# Mutating a minibinder against a carboxymuconolactone decarboxylase family protein

A phenylalanine sits on a loop of this target, a carboxymuconolactone decarboxylase family protein from Nocardiaceae, and an 84-residue helical minibinder started out with side chains gathered around it. No experiments back the structures or outcomes here; all are predictions.

Target sequence: MPADQRERGLAMMDRVYGPGYHELVPPEEHSFPSAEETVRHLFGDIWSRPGLGMRERRLITIGATAMLGRADLLETQARGALLAGDLTAEELREIVLHLHFYVGWPNATSIMAAVEKVIRGS

Starting binder: SLEDLARRLVPYFSPDAPADDPESRRRLEEFLREVEDEAGSSQVRQHVANGIRIARSDPSATPEERERAAAWYARQLLRLGRRR

A model of the two together, with the target as the first chain:
């Protein structure tokens, strides 16, 4: 049960962030309790619930990350979305434009830079 | 060197790791920049930064859990950095 949920979480992390991402996740015996809950519960259950699809969940997550001003996290999320084909470069730019009016100009500037960096590297 | 960075990574997992003061934040950013430069990869930098962030934000982790995590992240830094 917990082992099955962990394996589902790792597989979902690969879908969310890109193939092979699970290799960056520590084995359970080398992990933190909070990280294990994130893997098992957030990725192993919540991301796969049918009420919202992957695309919608990505949009919500990007919005939350942008509000925090975490351009590093946003870069990882945008890259995963492009790799999965769930969002296009044009849509990522539209997301940045939309969020300018919600997250404030300093955050908006940093997330714009993160998104353009990802697009250029793709 | 990657070996030097792997050794320097370990203290960030300690419960005694530097506080969130401006000087400590600058040192961490410099360390992460060195990791990115030496590994040739912003993804490796983000992986290390994520491990340190988790270590700093998880008050329930025991010293043993922290030590095991630090060892794993140090080994992963060497492994991922040598792939360049």
């Amino acid at each position: 049960m917990p082992a099955d949920q962990r394996e589902r979480g790792l597989a979902m992390m690969d879908r969310v962030y890109g193939p092979g991402y699970h290799e960056l996740v520590p084995p359970e015996e080398h992990s933190f309790p909070s990280a294990e809950e994130t893997v098992r519960h957030l990725f192993g259950d919540i991301w796969s619930r049918p009420g919202l699809g992957m695309r919608e969940r990505r949009l919500i997550t990007i919005g939350a990350t942008a509000m925090l001003g975490r351009a590093d996290l946003l870069e990882t999320q945008a890259r995963g979305a492009l790799l999965a084909g769930d969002l296009t470069a044009e849509e990522l730019r539209e997301i940045v434009l939309h969020l300018h009016f919600y997250v404030g100009w300093p955050n908006a500037t940093s997330i714009m830079a993160a998104v353009e960096k990802v697009i250029r590297g793709s | 060197s990657l070996e030097d960075l792997a050794r320097r990574l370990v203290p960030y997992f300690s419960p005694d790791a530097p506080a969130d003061d401006p000087e400590s934040r600058r040192r961490l950013e410099e360390f992460l920049r060195e990791v990115e430069d030496e590994a040739g990869s912003s993804q490796v930098r983000q992986h290390v930064a994520n491990g340190i962030r988790i270590a700093r934000s998880d008050p329930s982790a025991t010293p043993e859990e922290r030590e095991r995590a630090a060892a794993w992240y140090a080994r992963q830094l060497l492994r991922l950095g040598r792939r360049r």

That phenylalanine is target F32. Nearby, binder helix 4 lay along the target stretch from E23 to H30, while helix 3 reached target E75 and T76. Residues below belong to the binder unless marked as the target's.

## F13->L and D58->E

With F13->L and D58->E in place, the binder was predicted to underperform the starting design. F13 in helix 1 and D58 in a loop had both rested against target F32, and D58 had hydrogen-bonded to target S34. A smaller hydrophobe and a longer acid may have fit less well, but the variant could not be placed reliably.

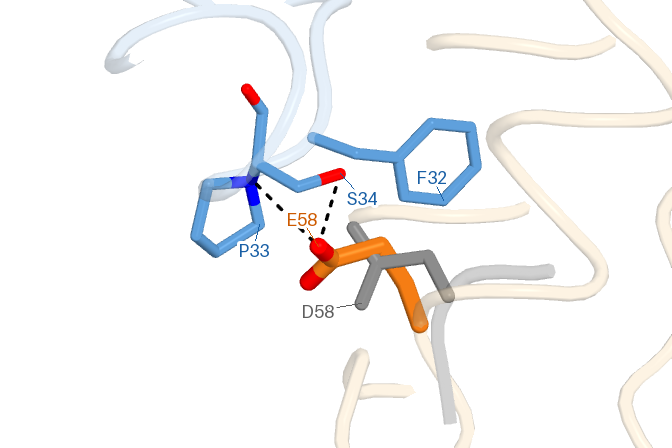
D58->E beside target F32, P33 and S34, with the old side chain gray, the new one orange and target residues blue. The close-ups each come from a single predicted structure, whose polar contacts are dashed; the text goes by what most predictions agree on, which may be fewer bonds.

## I54->N and W72->F

The thing to know about I54->N with W72->F is that it greatly weakened the modelled interaction. I54 in helix 3 had touched target F32 and A35, while W72 in helix 4 had covered target L24 through P27, plus H30. The new contacts were uncertain, though both mutations removed nonpolar surface.

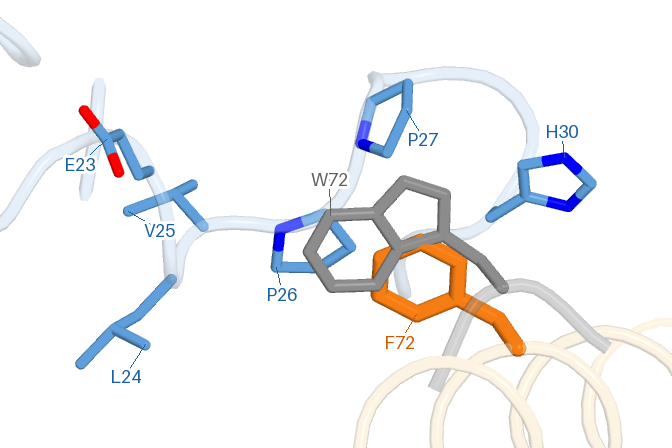
W72->F beside target E23, L24, V25, P26, P27 and H30.

## F13->L and A55->Y

The F13->L, A55->Y variant was expected to bind far more weakly than the start. A55 in helix 3 had sat against target F32, as had F13. Tyrosine may have been too bulky for an alanine's place, but no dependable arrangement emerged to check this.

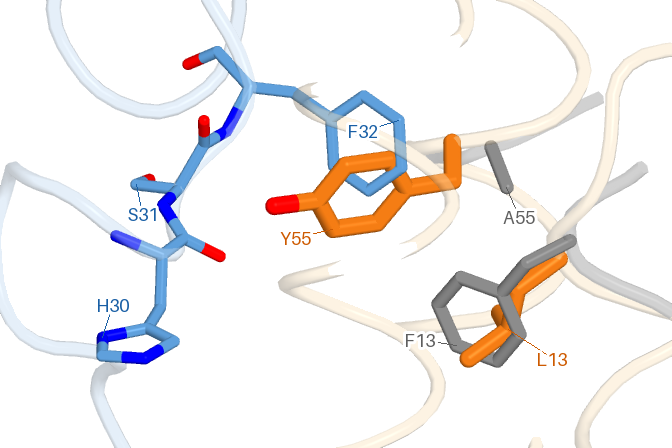
A55->Y and F13->L laid onto the earlier design's pose, near target H30, S31 and F32.

## Q76->N

With Q76->N in helix 4, the binder was predicted to outbind the start and became the best design so far. The shorter amide kept its hydrogen bond to the backbone of target E23, and binder R79 gained a salt bridge to that glutamate. The benefit may therefore have come through a neighbor.

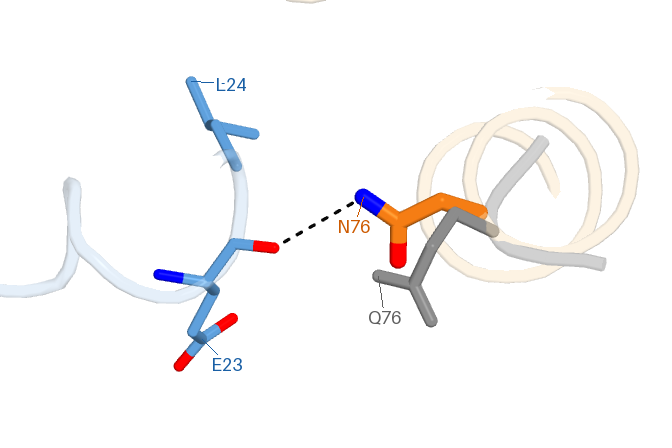
Q76->N beside target E23 and L24.

## Q43->E and G51->I

Together, Q43->E and G51->I sharply weakened the computed interaction relative to the N76 design. In helix 3, Q43 had only grazed target R79, and G51 target F32. Isoleucine may have crowded a spot where glycine needed little room, although the variant's position was too uncertain to tell.

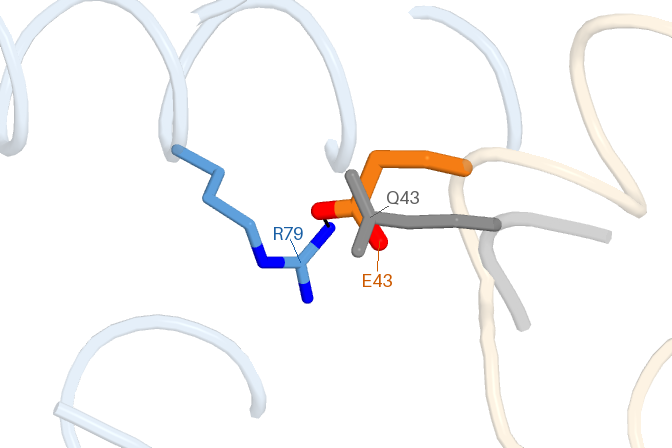
Q43->E beside target R79.

## A49->S and L80->N

The A49->S, L80->N variant was expected to bind far more weakly than the best design so far. Unlike the alanine, S49 in helix 3 hydrogen-bonded to target D72. In helix 4, however, N80 gave up most of leucine's contact with target L24, and binder R79 and R83 lost their salt bridges to target E23. Those losses plausibly outweighed the new bond.

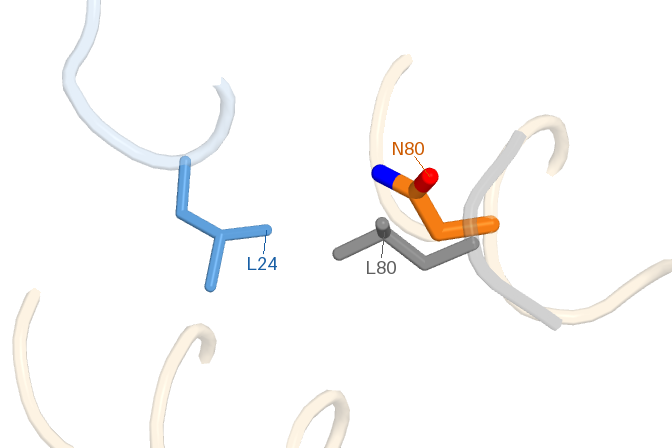
L80->N beside target L24.

## Q46->E and R68->S

With Q46->E and R68->S, predicted binding roughly matched the best design so far, and neither was kept. Q46 in helix 3 had by now settled against target D72. E46 formed a hydrogen bond to target T76 and a salt bridge to target R79, but approached the like charge of target E75.

In helix 4, S68 kept arginine's bond to the backbone of target E29 and swapped packing against target H30 for a hydrogen bond. Gains and costs may have cancelled.

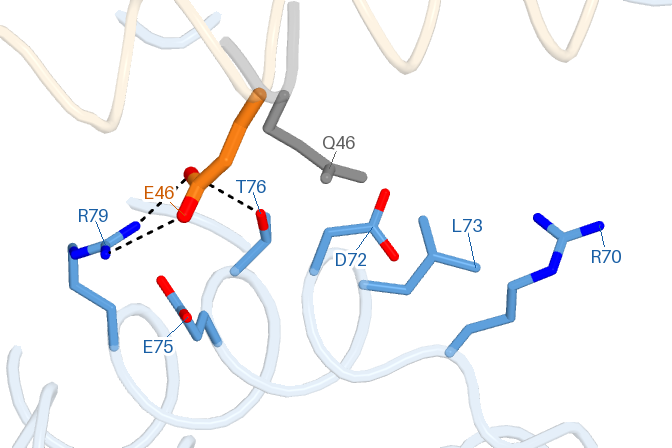
Q46->E among target R70, D72, L73, E75, T76 and R79.

## Q46->H and E65->I

The thing to know about Q46->H with E65->I is that it strengthened the modelled interaction, so both joined N76. Where glutamine had leaned on target D72, H46 both packed against and hydrogen-bonded to target Y21 and T76, as a polar ring can. I65 in helix 4 retained contact with target P33 and also reached F32. Either mutation could have supplied the gain.

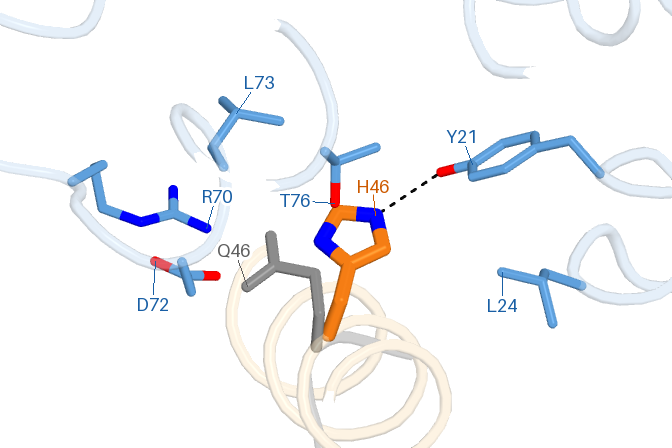
Q46->H among target Y21, L24, R70, D72, L73 and T76.

## F13->Q and D58->N

The F13->Q, D58->N variant was expected to bind much more weakly than the best design so far, and had no trustworthy placement. It removed an aromatic partner of target F32 and neutralized the aspartate that had bonded to target S34. Either could have mattered, since D58 again changed alongside F13.

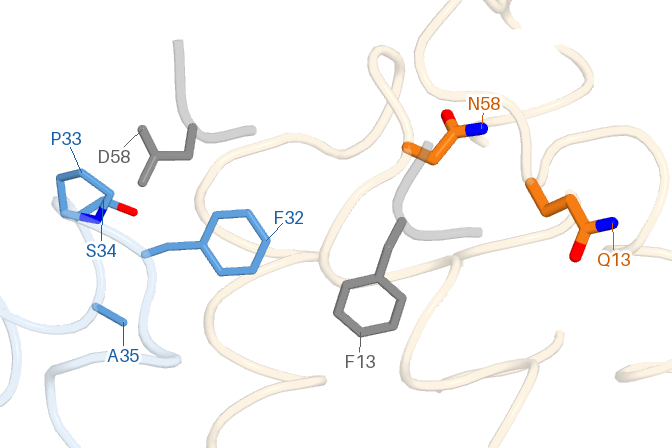
D58->N and F13->Q laid onto the earlier design's pose, near target F32, P33, S34 and A35.

## I65->V and Y73->H

With I65->V and Y73->H, the binder was predicted to fall far short of the best design so far. V65 held on to target F32 but lost P33, and H73 in helix 4 only brushed target P26, where tyrosine had packed. Aromatic rings often stack well on proline, and the smaller, more polar histidine may have done so poorly.

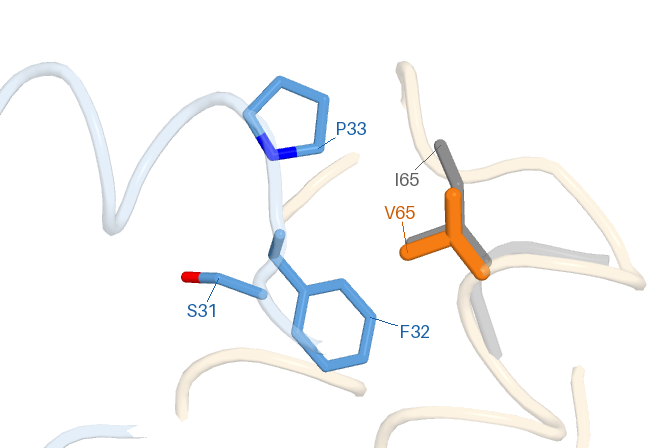
I65->V beside target S31, F32 and P33.

## L80->T

On its own, L80->T greatly weakened the computed interaction. L80 had by then only skimmed target E23 and L24, and T80 still skimmed the latter, so the effect seemed indirect. H46 lost its hydrogen bond to target T76, N76 its bond to target E23, and R66 its contact with target F32, although Q43 and S60 gained packing. Threonine favors helices less than leucine does and may have unsettled helix 4.

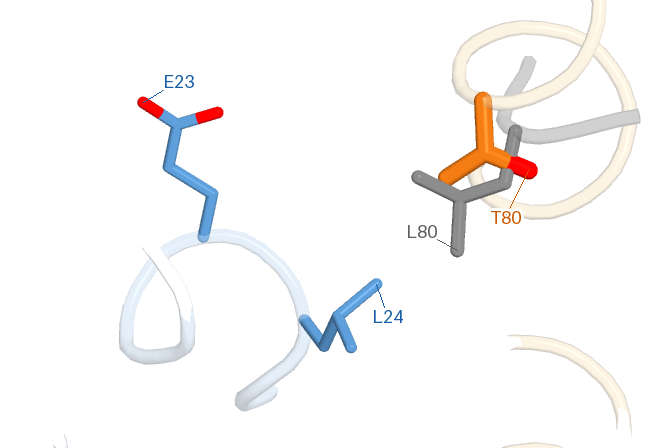
L80->T beside target E23 and L24.

## W72->F

The W72->F variant was expected to bind far more weakly than the best design so far. Phenylalanine still covered target L24 through P27 but no longer reached H30, and binder H46 stopped packing against target T76. Tested alone, this mutation suggested that the target loop needed the full breadth of tryptophan's double ring.

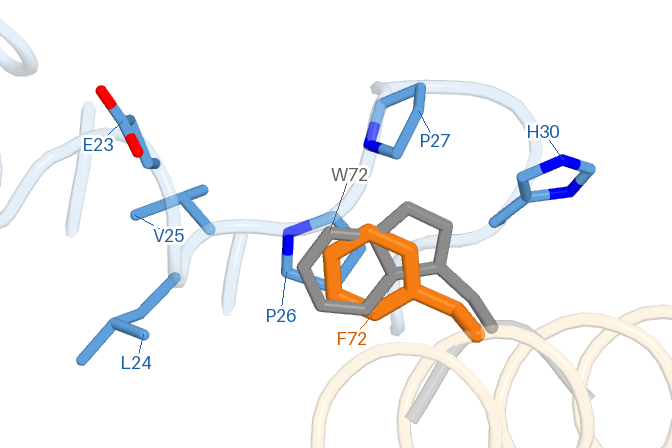
W72->F against target E23, L24, V25, P26, P27 and H30.

## E36->Q and Y73->F

With E36->Q and Y73->F, predicted binding dropped far below that of the best design so far. Neutralizing E36 in helix 2 removed its salt bridge to target K117, and H46 lost contacts with target Y21 and T76. F73 still lay against target P26. That made the missing charge a suspect, without ruling out tyrosine's hydroxyl.

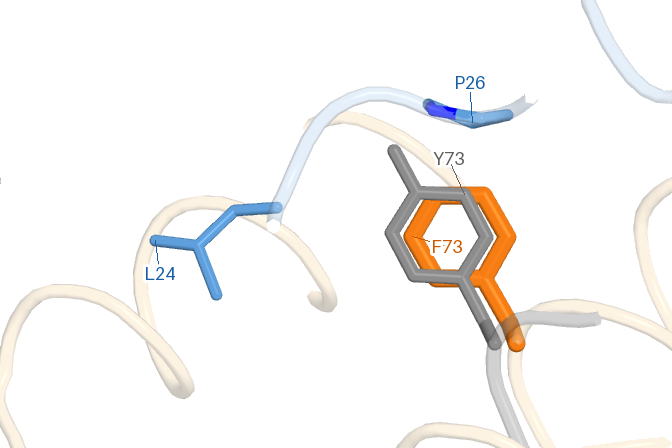
Y73->F beside target L24 and P26.

## Y73->G and R79->Y

Pairing Y73->G with R79->Y severely weakened the modelled interaction and left the binder's placement unresolved. Glycine offered no ring for target P26, and tyrosine could not replace binder R79's salt bridge to target E23. Glycine may also have loosened helix 4.

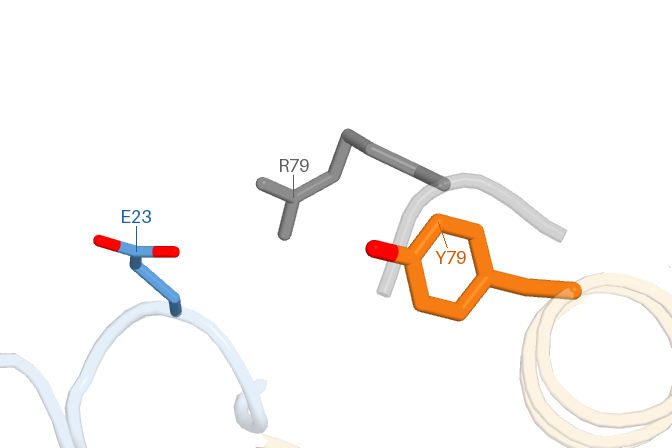
R79->Y laid onto the earlier design's pose, near target E23.

## Q43->M

The Q43->M variant was expected to bind far more weakly than the best design so far. Glutamine had made only glancing contact with target Y21, L24 and R79, whereas methionine nestled against the first two. The contacts did not explain the loss.

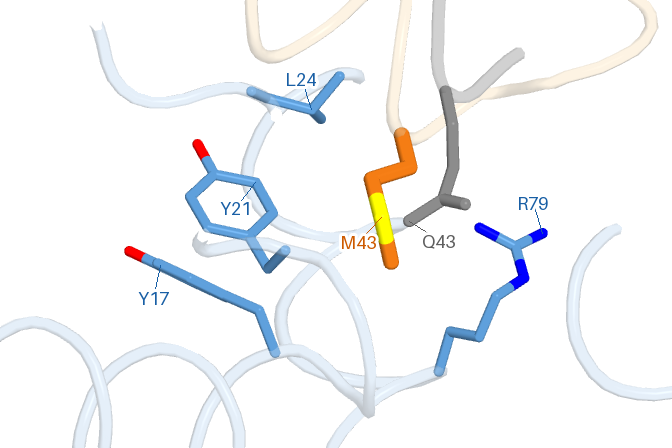
Q43->M among target Y17, Y21, L24 and R79.

## R53->H and I65->Q

With R53->H and I65->Q in place, the binder was predicted to outbind the best design so far, and both were kept. R53 in helix 3 had pressed a positive charge against target R70. Histidine, usually neutral, preserved the packing and presumably eased the repulsion.

Q65 kept target P33 but let go of F32. Elsewhere, N50 gained a hydrogen bond to target R70, H46 gained one to target D72, and Q43 settled against target L24. Neither mutation was tested alone.

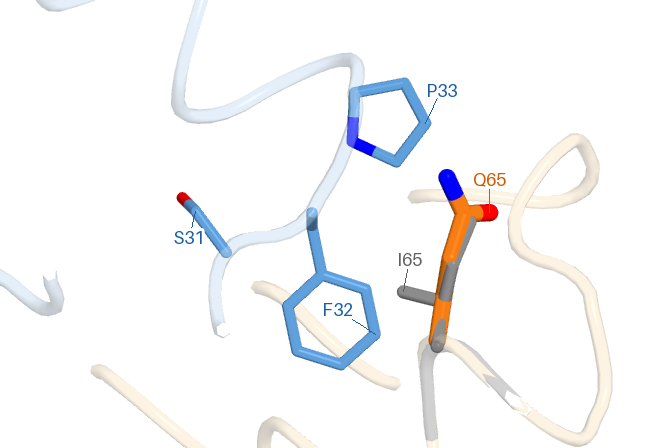
I65->Q beside target S31, F32 and P33.

## What this target wants from a binder

That last variant was the best overall. It differed from the start by Q46->H, R53->H, E65->Q and Q76->N, with far better predicted binding and a confidently modelled interface.

Final binder: SLEDLARRLVPYFSPDAPADDPESRRRLEEFLREVEDEAGSSQVRHHVANGIHIARSDPSATPEQRERAAAWYARNLLRLGRRR

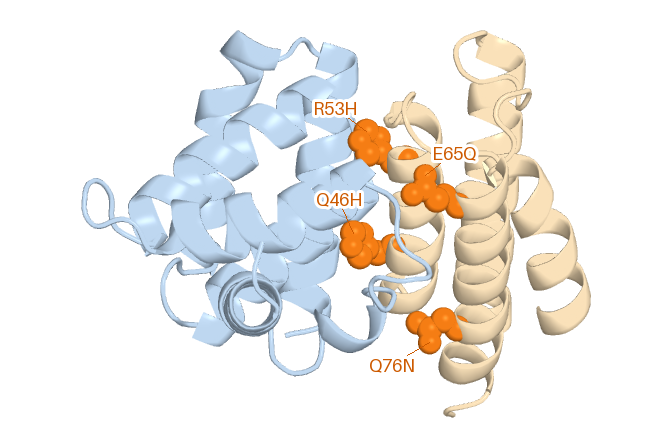
The final complex, with the target pale blue, the binder pale orange and side chains that differ from the start as orange spheres.

The predictions favored a close, largely nonpolar fit around target F32: aromatic F13, hydrophobic I54 and small residues at 51 and 55, with D58 bonding to target S34. These positions were only changed in paired mutations, so their individual roles remain inferred.

Along target E23 to H30, they favored tryptophan at 72, a short amide at 76 and leucine at 80, each supported by a single mutation. The best design also kept Y73 on target P26 and binder R79 and R83 opposite target E23. Against the target's helices and R70, it used histidines at 46 and 53, with acidic E36 facing target K117. Position 65 did not need to be hydrophobic.

The predictions argued against trimming the aromatic rings, breaking the salt bridges and, probably, keeping a positive charge beside target R70. They also preferred glutamine to methionine at 43, a reminder that added packing need not improve predicted binding.